Side-chain replacements in a nanobody against an I36 peptidase inhibitor

The target is a protein of peptidase inhibitor family I36 from the Terrabacteria group, and the chain shown may be a single domain of it.

Target sequence: MNGILKKAVVGASMLAGIGIGLAAPAGASFSECDASRVCMWGNNDYNWLIGERASGGGLVNLTGDGNNQMDSWGNRTTRNAAGYGSTGGGGDCQTFQAGERDDNVASWNSDEVTSWKTNGGC

Its site spans strands and loops, and includes Ala35 and Ser36, the stretch from Arg76 to Arg79, and the stretch from Ala98 to Asn104. The binder is a nanobody, numbered sequentially along its chain rather than by an antibody scheme.

Starting nanobody: QVQLQESGGGLVQAGGSLRLSCKASGITISDVTTTWYRQAPGKERELVALIEIDGYADTVDSVKGRFTISRDNVQNTVYLEMNNLKPEDTAVYYCNAYDYATKAHYWGQGTQVTVSS

Folding the sequences together gives this model.
Amino acid sequence: MNGILKKAVVGASMLAGIGIGLAAPAGASFSECDASRVCMWGNNDYNWLIGERASGGGLVNLTGDGNNQMDSWGNRTTRNAAGYGSTGGGGDCQTFQAGERDDNVASWNSDEVTSWKTNGGC
Amino acid sequence: QVQLQESGGGLVQAGGSLRLSCKASGITISDVTTTWYRQAPGKERELVALIEIDGYADTVDSVKGRFTISRDNVQNTVYLEMNNLKPEDTAVYYCNAYDYATKAHYWGQGTQVTVSS
């Protein structure tokens, strides 16, 4: 909810900003992934952005609520990236191929990313 | 049937230019990511450039500033404009279409680019 209403509280007050047919805020879509970024979402269909990184980054662990939640990803870079099932690049590896996206990862890869890198695939 | 047909390759002197075309049939080119790859003899195939469905385009560092990818939705064609060509650009160039819904790849047969000194 909260991400959907980012614009609702500013500048619309002079009208029925409350009652205007507000455009749904952009929140759950592939467009959240900026050009030249690798992105992961915690739900299918690019819903709930949990990670966004430029290409060329080394391995990092996911922390917080997004850990072990990834169900979709996108790679808007020219270099492969990878997600891993355990911290520190441990566990099973799935490649996020350059220029590709997956709106619903296979069940064996769903909710399995604990660490990731953007400087190469598996 | 999905088909991709590359054209525009040939022999060119170093410093010269070529424009490759990837004409699609059986798919709409604006609904897929199109990627140019190249493969020199004895080397692995490497990504060169990509263009996404929203028009975002990018190239790898080794060709940045020299190669430009673009798309013509009316002609259902993706182009790779190659300028200031170098002998190391010599390769067979392939276009690939990636269909997000099926996660399928479609490949062209490739076009040879040869850059002589």
């Amino acid at each position: 909810m909260n991400g959907i209403l980012k614009k609702a509280v500013v500048g619309a007050s002079m009208l029925a900003g409350i009652g205007i047919g507000l455009a749904a805020p952009a929140g759950a879509s592939f467009s959240e992934c900026d050009a030249s970024r690798v992105c992961m979402w915690g739900n299918n269909d690019y819903n709930w952005l949990i990670g966004e990184r430029a290409s060329g980054g080394g391995l990092v662990n996911l922390t917080g609520d997004g850990n072990n939640q990834m169900d979709s990803w996108g790679n808007r870079t020219t270099r492969n990236a990878a997600g891993y099932g355990s911290t520190g690049g441990g566990g099973d590896c799935q490649t996020f191929q350059a220029g590709e996206r997956d709106d619903n990862v296979a069940s064996w890869n769903s909710d399995e990313v604990t660490s990731w890198k953007t400087n190469g695939g598996c | 049937q999905v088909q991709l047909q590359e054209s525009g390759g040939g022999l060119v002197q170093a410093g010269g230019s070529l424009r490759l075309s990837c004409k699609a049939s059986g798919i709409t080119i604006s609904d897929v990511t199109t990627t140019w790859y190249r493969q020199a003899p004895g080397k692995e195939r490497e990504l060169v450039a990509l263009i996404e469905i929203d028009g975002y385009a990018d190239t790898v560092d080794s060709v940045k500033g020299r190669f430009t990818i673009s798309r013509d939705n009316v002609q259902n064609t993706v182009y790779l404009e190659m300028n200031n060509l170098k002998p190391e650009d010599t390769a067979v160039y392939y276009c690939n279409a990636y269909d997000y819904a099926t996660k399928a790849h479609y490949w062209g047969q490739g076009t040879q680019v040869t850059v002589s000194s």

All structures and binding outcomes here are computer predictions, not measurements. Each round alters the template, meaning the best design so far, and is judged against it.

Round 1. Alanine is put in place of Lys103 in CDR3, and predicted affinity decreases sharply. The lysine packs against the target's Asp102, forms a salt bridge with it and hydrogen-bonds to the backbone of the target's Asn104. A methyl group offers neither the reach nor the charge, which probably explains why the model finds no reliable pose.

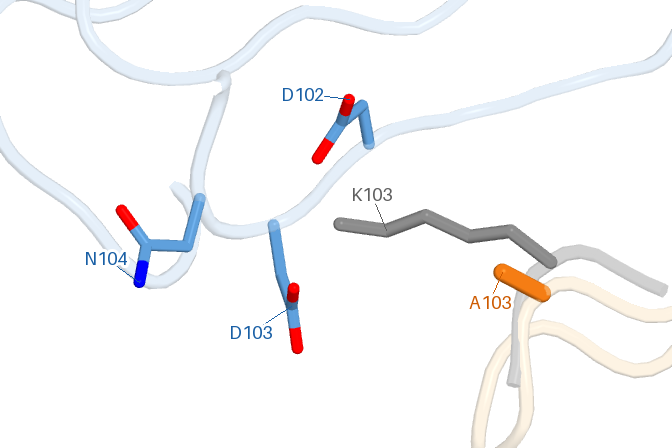
Alanine in place of Lys103, laid onto the template's pose near the target's Asp102, Asp103 and Asn104, with the old side chain gray, the new one orange and target residues blue. These views use one predicted model apiece and draw its polar contacts as dashes; the text follows the consensus of the predictions, so the two can differ.

Round 2. Leucine replaces Ile53, lysine replaces Tyr56, and phenylalanines replace Tyr98 and Tyr100. The calculation strongly disfavors the combination. In the template, Tyr56 hydrogen-bonds to the target's Ser36, Tyr98 hydrogen-bonds to the backbone of its Arg101, and Tyr100 rests on that arginine. All these tyrosines lose their hydroxyls, but the variant cannot be placed with confidence, and no single replacement can be blamed.

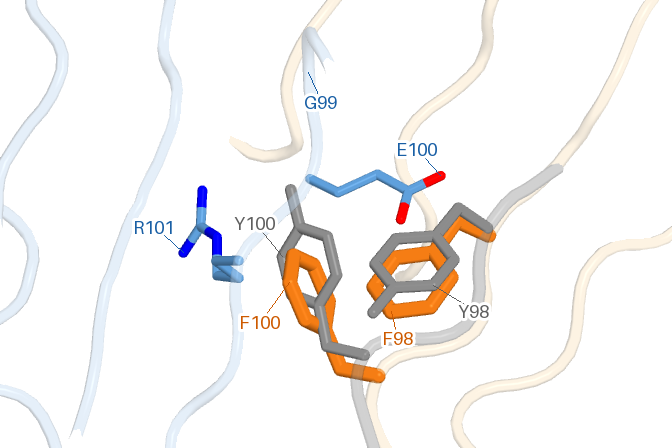
Phenylalanines in place of Tyr98 and Tyr100, laid onto the template's pose beside the target's Gly99, Glu100 and Arg101.

Round 3. With leucine in place of Glu52 in CDR2, predicted affinity increases greatly. The glutamate packs on the target's Arg76 and forms a salt bridge with it. Leucine gives up the bridge, keeps the packing and also touches the target's Gly99. The binder's Asp54 already pairs with Arg76, so a nonpolar neighbor may serve better than another acid, which is costly to strip of water. This variant becomes the template.

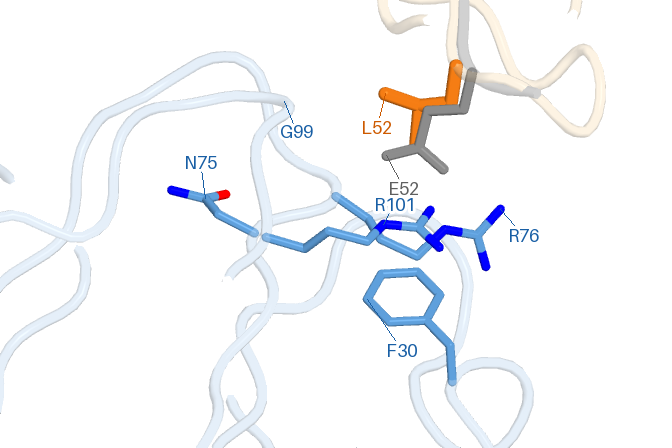
Leucine in place of Glu52, with the target's Arg76, Gly99 and Arg101.

Round 4. Arginine takes the place of Tyr98 in CDR3, leaving the nanobody much less likely to bind, by the model. The tyrosine lies against the target's Glu100 and hydrogen-bonds to the backbone of its Arg101. Although arginine could in principle pair with the glutamate, no convincing complex emerges. The flat ring seems to matter more here than an opposite charge.

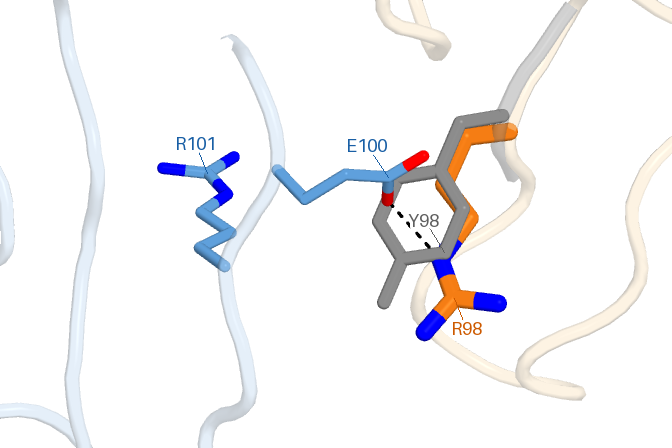
Arginine in place of Tyr98, with the target's Glu100 and Arg101.

Round 5. Valine in place of Leu52 is heavily disfavored by the calculation, and the binding pose becomes uncertain. Valine is also nonpolar, but it is shorter and branches closer to the backbone. It plausibly falls short of the target's Arg76 and Gly99, against which leucine packs.

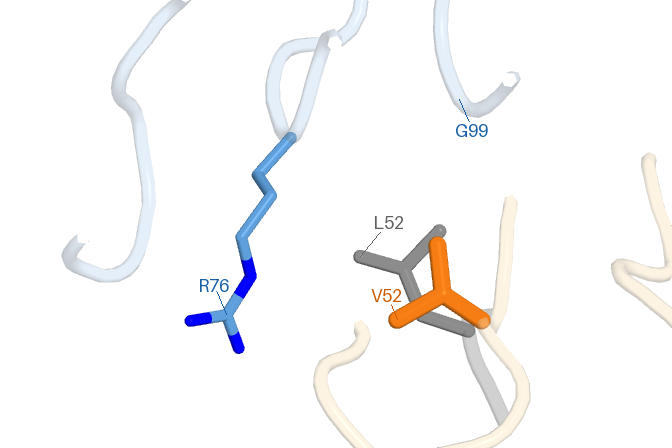
Valine in place of Leu52, with the target's Arg76 and Gly99.

Round 6. Valine replaces Leu50, serine replaces Tyr56, lysine replaces Thr59 and phenylalanine replaces Tyr100. Predicted affinity falls steeply. In the template, Leu50 packs on the target's Thr78 and Ala98, while Tyr56 covers its Ala35 and bonds to Ser36. Smaller side chains could leave gaps at both places, though the lack of a dependable pose and the accompanying replacements leave the cause open.

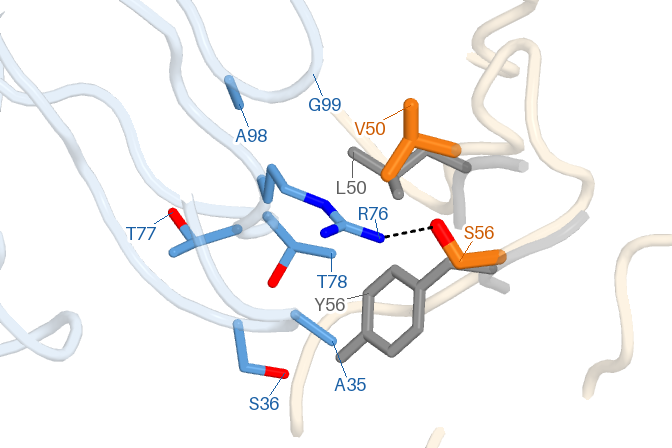
Valine in place of Leu50 and serine in place of Tyr56, with the target's Ala35, Ser36, Thr78 and Ala98.

Round 7. Glutamate returns in place of Leu52, with tryptophan for Asp54 and asparagine for Thr59. By the model, this nanobody is far less likely to bind, and it has no well-defined pose. Reversing round 3 is presumably costly in itself. Tryptophan also removes the charge with which Asp54 engages the target's Arg76, whereas Thr59 only grazes the target's Thr78.

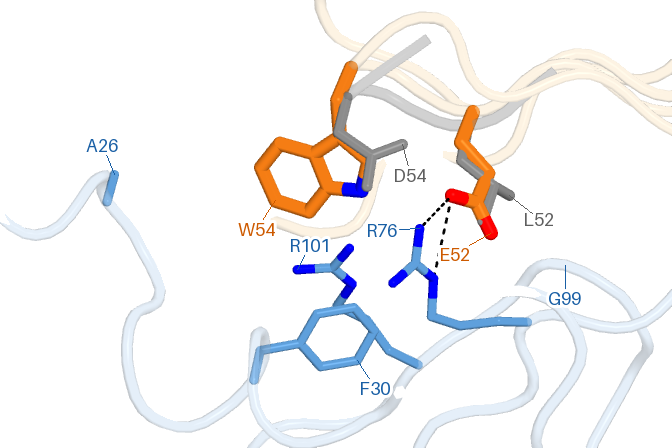
Tryptophan in place of Asp54 and glutamate in place of Leu52, with the target's Arg76, Gly99 and Arg101.

Round 8. Histidine replaces Tyr56, phenylalanine replaces Tyr98 and arginine replaces the binder's Ala101. The calculation favors the set. The new rings still pack on the target's Ala35 and Glu100, respectively, although the hydrogen bonds to its Ser36 and Arg101 backbone disappear. The binder's residue 101 makes no lasting contact before or after. These contacts do not explain the gain, but they suggest that the lost bonds are dispensable. All three replacements enter the template.

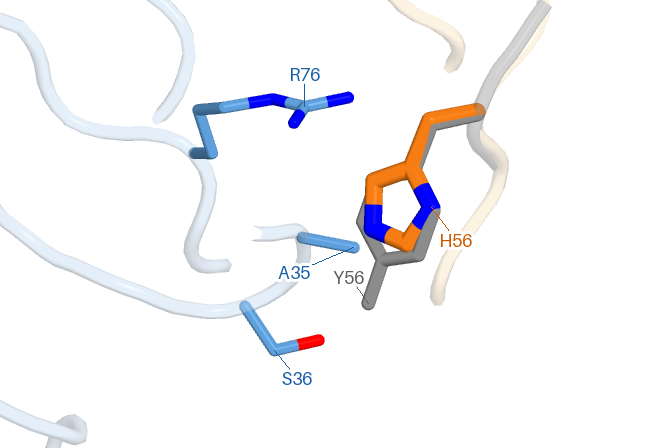
Histidine in place of Tyr56, with the target's Ala35, Ser36 and Arg76.

Round 9. Tyrosine is substituted for Leu52, and predicted affinity drops markedly. The model no longer settles on a pose. A large, rigid ring may not fit where leucine meets the target's Arg76 and Gly99. Taken with the valine result, this suggests a space with narrow limits on size and shape.

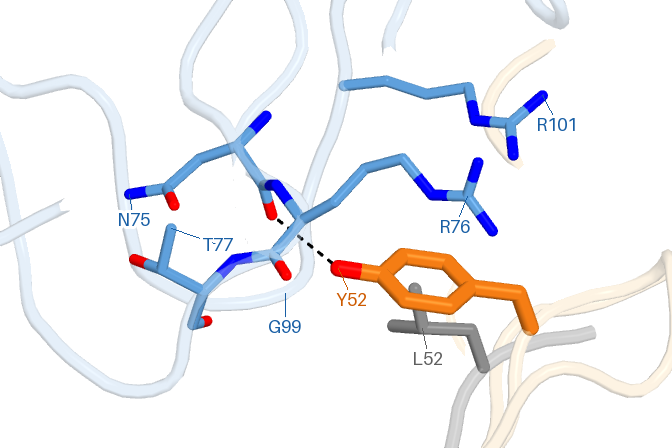
Tyrosine in place of Leu52, with the target's Asn75, Arg76, Thr77 and Gly99.

Round 10. Leucine replaces Thr33 in CDR1, threonine replaces Asp58 and tyrosine replaces Phe98. The variant is disfavored by the calculation. Leu33 packs on the target's Gly99 and Glu100 but cannot make threonine's hydrogen bond to the Gly99 backbone. Residues 58 and 98 keep their packing partners, while Leu50 loses touch with the target's Ala98. The missing hydrogen bond is a plausible cost, though it is not tested alone.

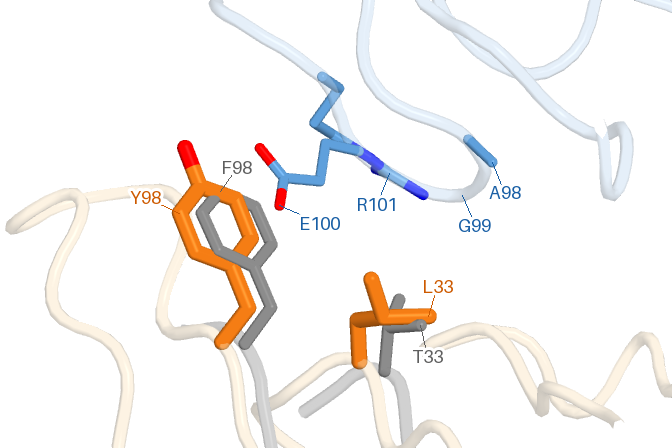
Leucine in place of Thr33 and tyrosine in place of Phe98, with the target's Ala98, Gly99, Glu100 and Arg101.

Round 11. CDR3 receives leucine for Phe98, phenylalanine for Tyr100 and tryptophan for Lys103. Predicted affinity decreases greatly, and no trustworthy pose remains. Tryptophan cannot reproduce the lysine's salt bridge to the target's Asp102, a loss that echoes round 1. Leucine also removes the ring lying on the target's Glu100, so there is more than one likely cause.

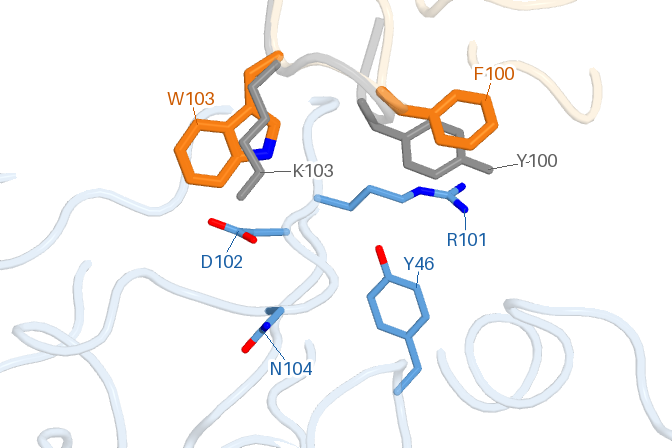
Tryptophan in place of Lys103 and phenylalanine in place of Tyr100, laid onto the template's pose near the target's Arg101, Asp102 and Asn104.

Round 12. Leucine in place of Phe98, now on its own, makes the nanobody much less likely to bind, by the model. Leucine still packs on the target's Glu100, so the identity of its partner does not explain the loss. A broad aromatic face may fit there in a way that a branched chain cannot. This replacement could account for much of the decline in round 11.

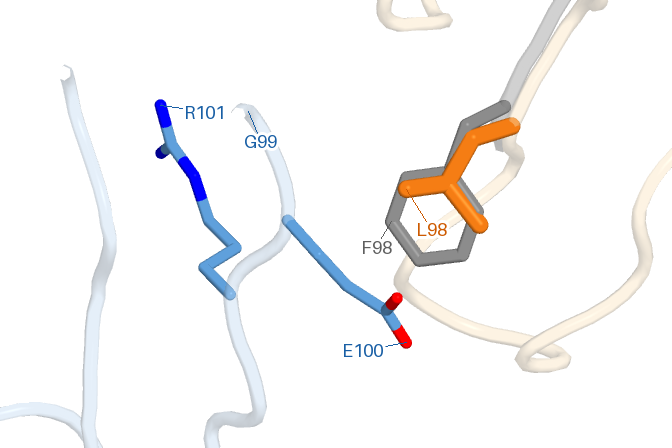
Leucine in place of Phe98, with the target's Gly99, Glu100 and Arg101.

Round 13. Phenylalanine replaces Leu52, leucine replaces Ile53, valine replaces Thr59 and arginine replaces Tyr100. The calculation weighs heavily against them and yields no secure pose. Phe52 may crowd the target's Arg76, as proposed for tyrosine, while the binder's new Arg100 would bring like charge toward the target's Arg101. Ile53 and Thr59 make only glancing contacts in the template.

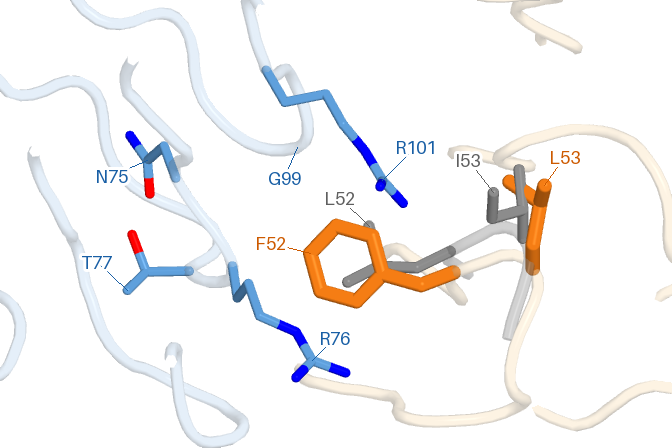
Phenylalanine in place of Leu52 and leucine in place of Ile53, with the target's Arg76, Gly99 and Arg101.

Round 14. With phenylalanine alone in place of Tyr100, predicted affinity is essentially unchanged. Either ring packs on the target's Arg101, so the hydroxyl appears to add little. The losses in rounds 2, 6 and 11 therefore probably arise from their other replacements. The template keeps its tyrosine.

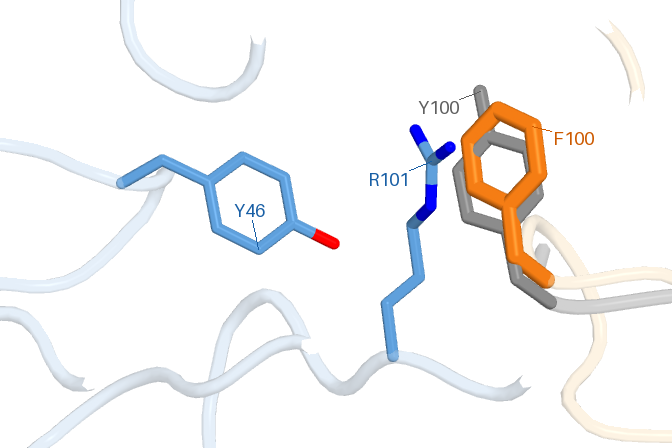
Phenylalanine in place of Tyr100, with the target's Tyr46 and Arg101.

Round 15. Arginine stands in for His105 in CDR3, and the calculation shows no clear preference. Both pack on the target's Glu100, with histidine's hydrogen bond giving way to a salt bridge. Elsewhere, Leu50 loses contact with the target's Ala98. That loss, or the cost of removing water from the charges, may offset the new pairing. Histidine stays in the template.

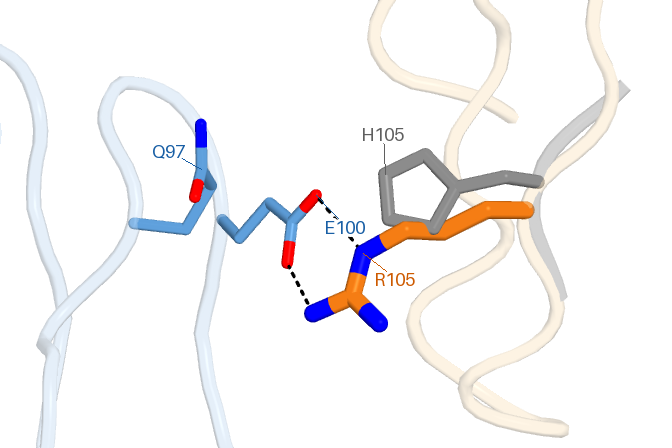
Arginine in place of His105, with the target's Gln97 and Glu100.

Round 16. Asparagine replaces Asp54, histidine replaces Phe98, serine replaces Tyr100 and tyrosine replaces Lys103. Binding becomes far less likely, by the model, which cannot place the nanobody reliably. The set removes the charges that pair with the target's Arg76 and Asp102, takes away the ring on its Arg101, and puts a smaller, more polar ring by its Glu100. Their separate effects cannot be resolved.

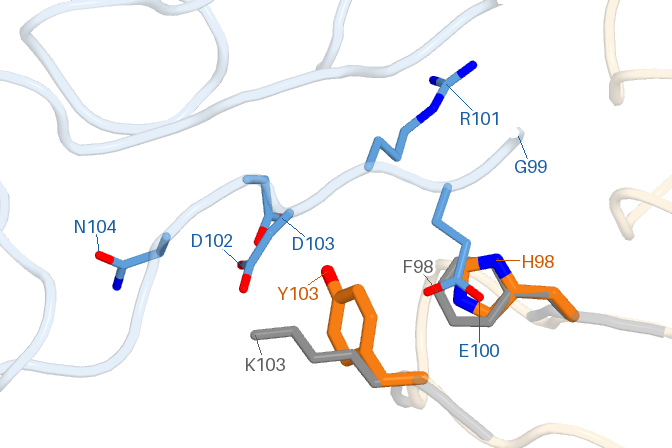
Tyrosine in place of Lys103 and histidine in place of Phe98, laid onto the template's pose near the target's Glu100, Arg101, Asp102 and Asn104.

Round 17. Tyrosine replaces Leu50, asparagine replaces Asp58 and tryptophan replaces Phe98. A large decrease in predicted affinity follows. In the template, Leu50 and Asp58 pack on the target's Thr78, and Phe98 on its Glu100. The bulkier residues at 50 and 98 may hold the surfaces apart, but without a credible pose this remains conjecture.

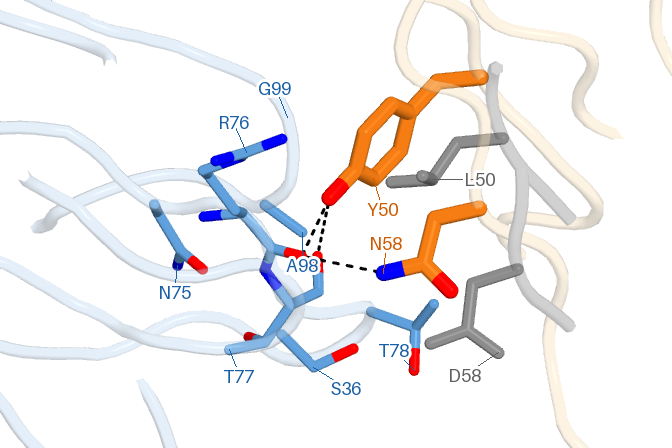
Tyrosine in place of Leu50 and asparagine in place of Asp58, with the target's Thr77, Thr78 and Ala98.

Round 18. Leucine replaces Ile29, glutamate replaces Asp31, aspartate replaces Ile53 and phenylalanine replaces Tyr100. Predicted affinity increases. Where Ile53 only brushes the target's Arg101, Asp53 forms a salt bridge, and Phe100 maintains the packing on that arginine. His56 gains a hydrogen bond to the backbone of the target's Arg76, while Leu52 loses contact with its Gly99. Residues 29 and 31 have no persistent target contact in either design. The salt bridge is an attractive explanation, although no variant isolates it. The whole set enters the template.

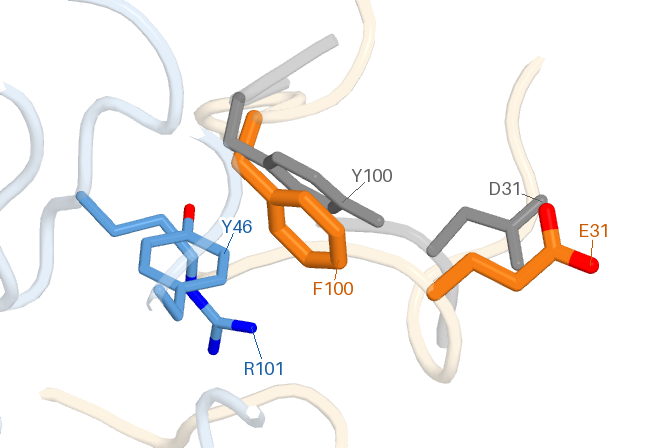
Phenylalanine in place of Tyr100 and glutamate in place of Asp31, with the target's Tyr46 and Arg101.

The design from round 18 is the best overall, combining its own replacements with those of rounds 3 and 8. Its interface is modelled with confidence, and its predicted affinity is far above that of the starting nanobody.

Final nanobody: QVQLQESGGGLVQAGGSLRLSCKASGITLSEVTTTWYRQAPGKERELVALILDDGHADTVDSVKGRFTISRDNVQNTVYLEMNNLKPEDTAVYYCNAFDFRTKAHYWGQGTQVTVSS

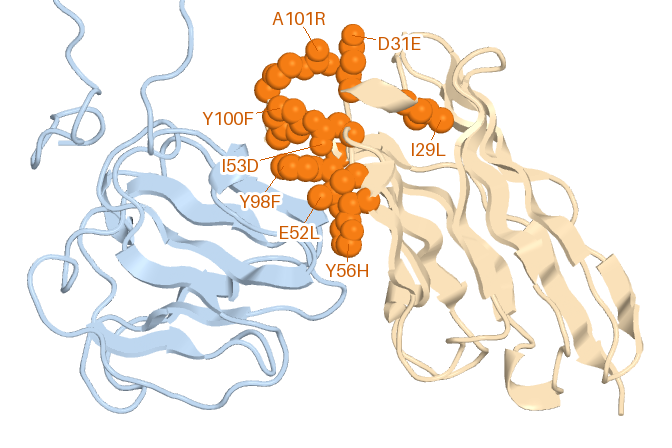
The final complex, with the target pale blue, the binder pale orange and side chains that differ from the start shown as orange spheres.

The predictions favor a binder that meets the target's arginines with both packing and opposite charge. At the target's Arg76, these come from the binder's Leu52 and Asp54. At its Arg101, they come from Asp53 and a ring at position 100, either phenylalanine or tyrosine. The target's acidic loop at Asp102 and Asp103 suits the long, positive Lys103, and its Glu100 suits phenylalanine or tyrosine at position 98, with histidine or arginine at 105.

Around this core, the favored design keeps Thr33 bonded to the target's Gly99 backbone, a ring at position 56 on its Ala35, and Leu47, Leu50 and Asp58 against its Thr78, though none of these is tested singly. The predictions argue most clearly against glutamate, valine or tyrosine at the binder's position 52, leucine or arginine at 98, and alanine at 103. A possible salt bridge is not enough to justify a replacement, since at positions 52 and 98 the model prefers an uncharged side chain of suitable shape.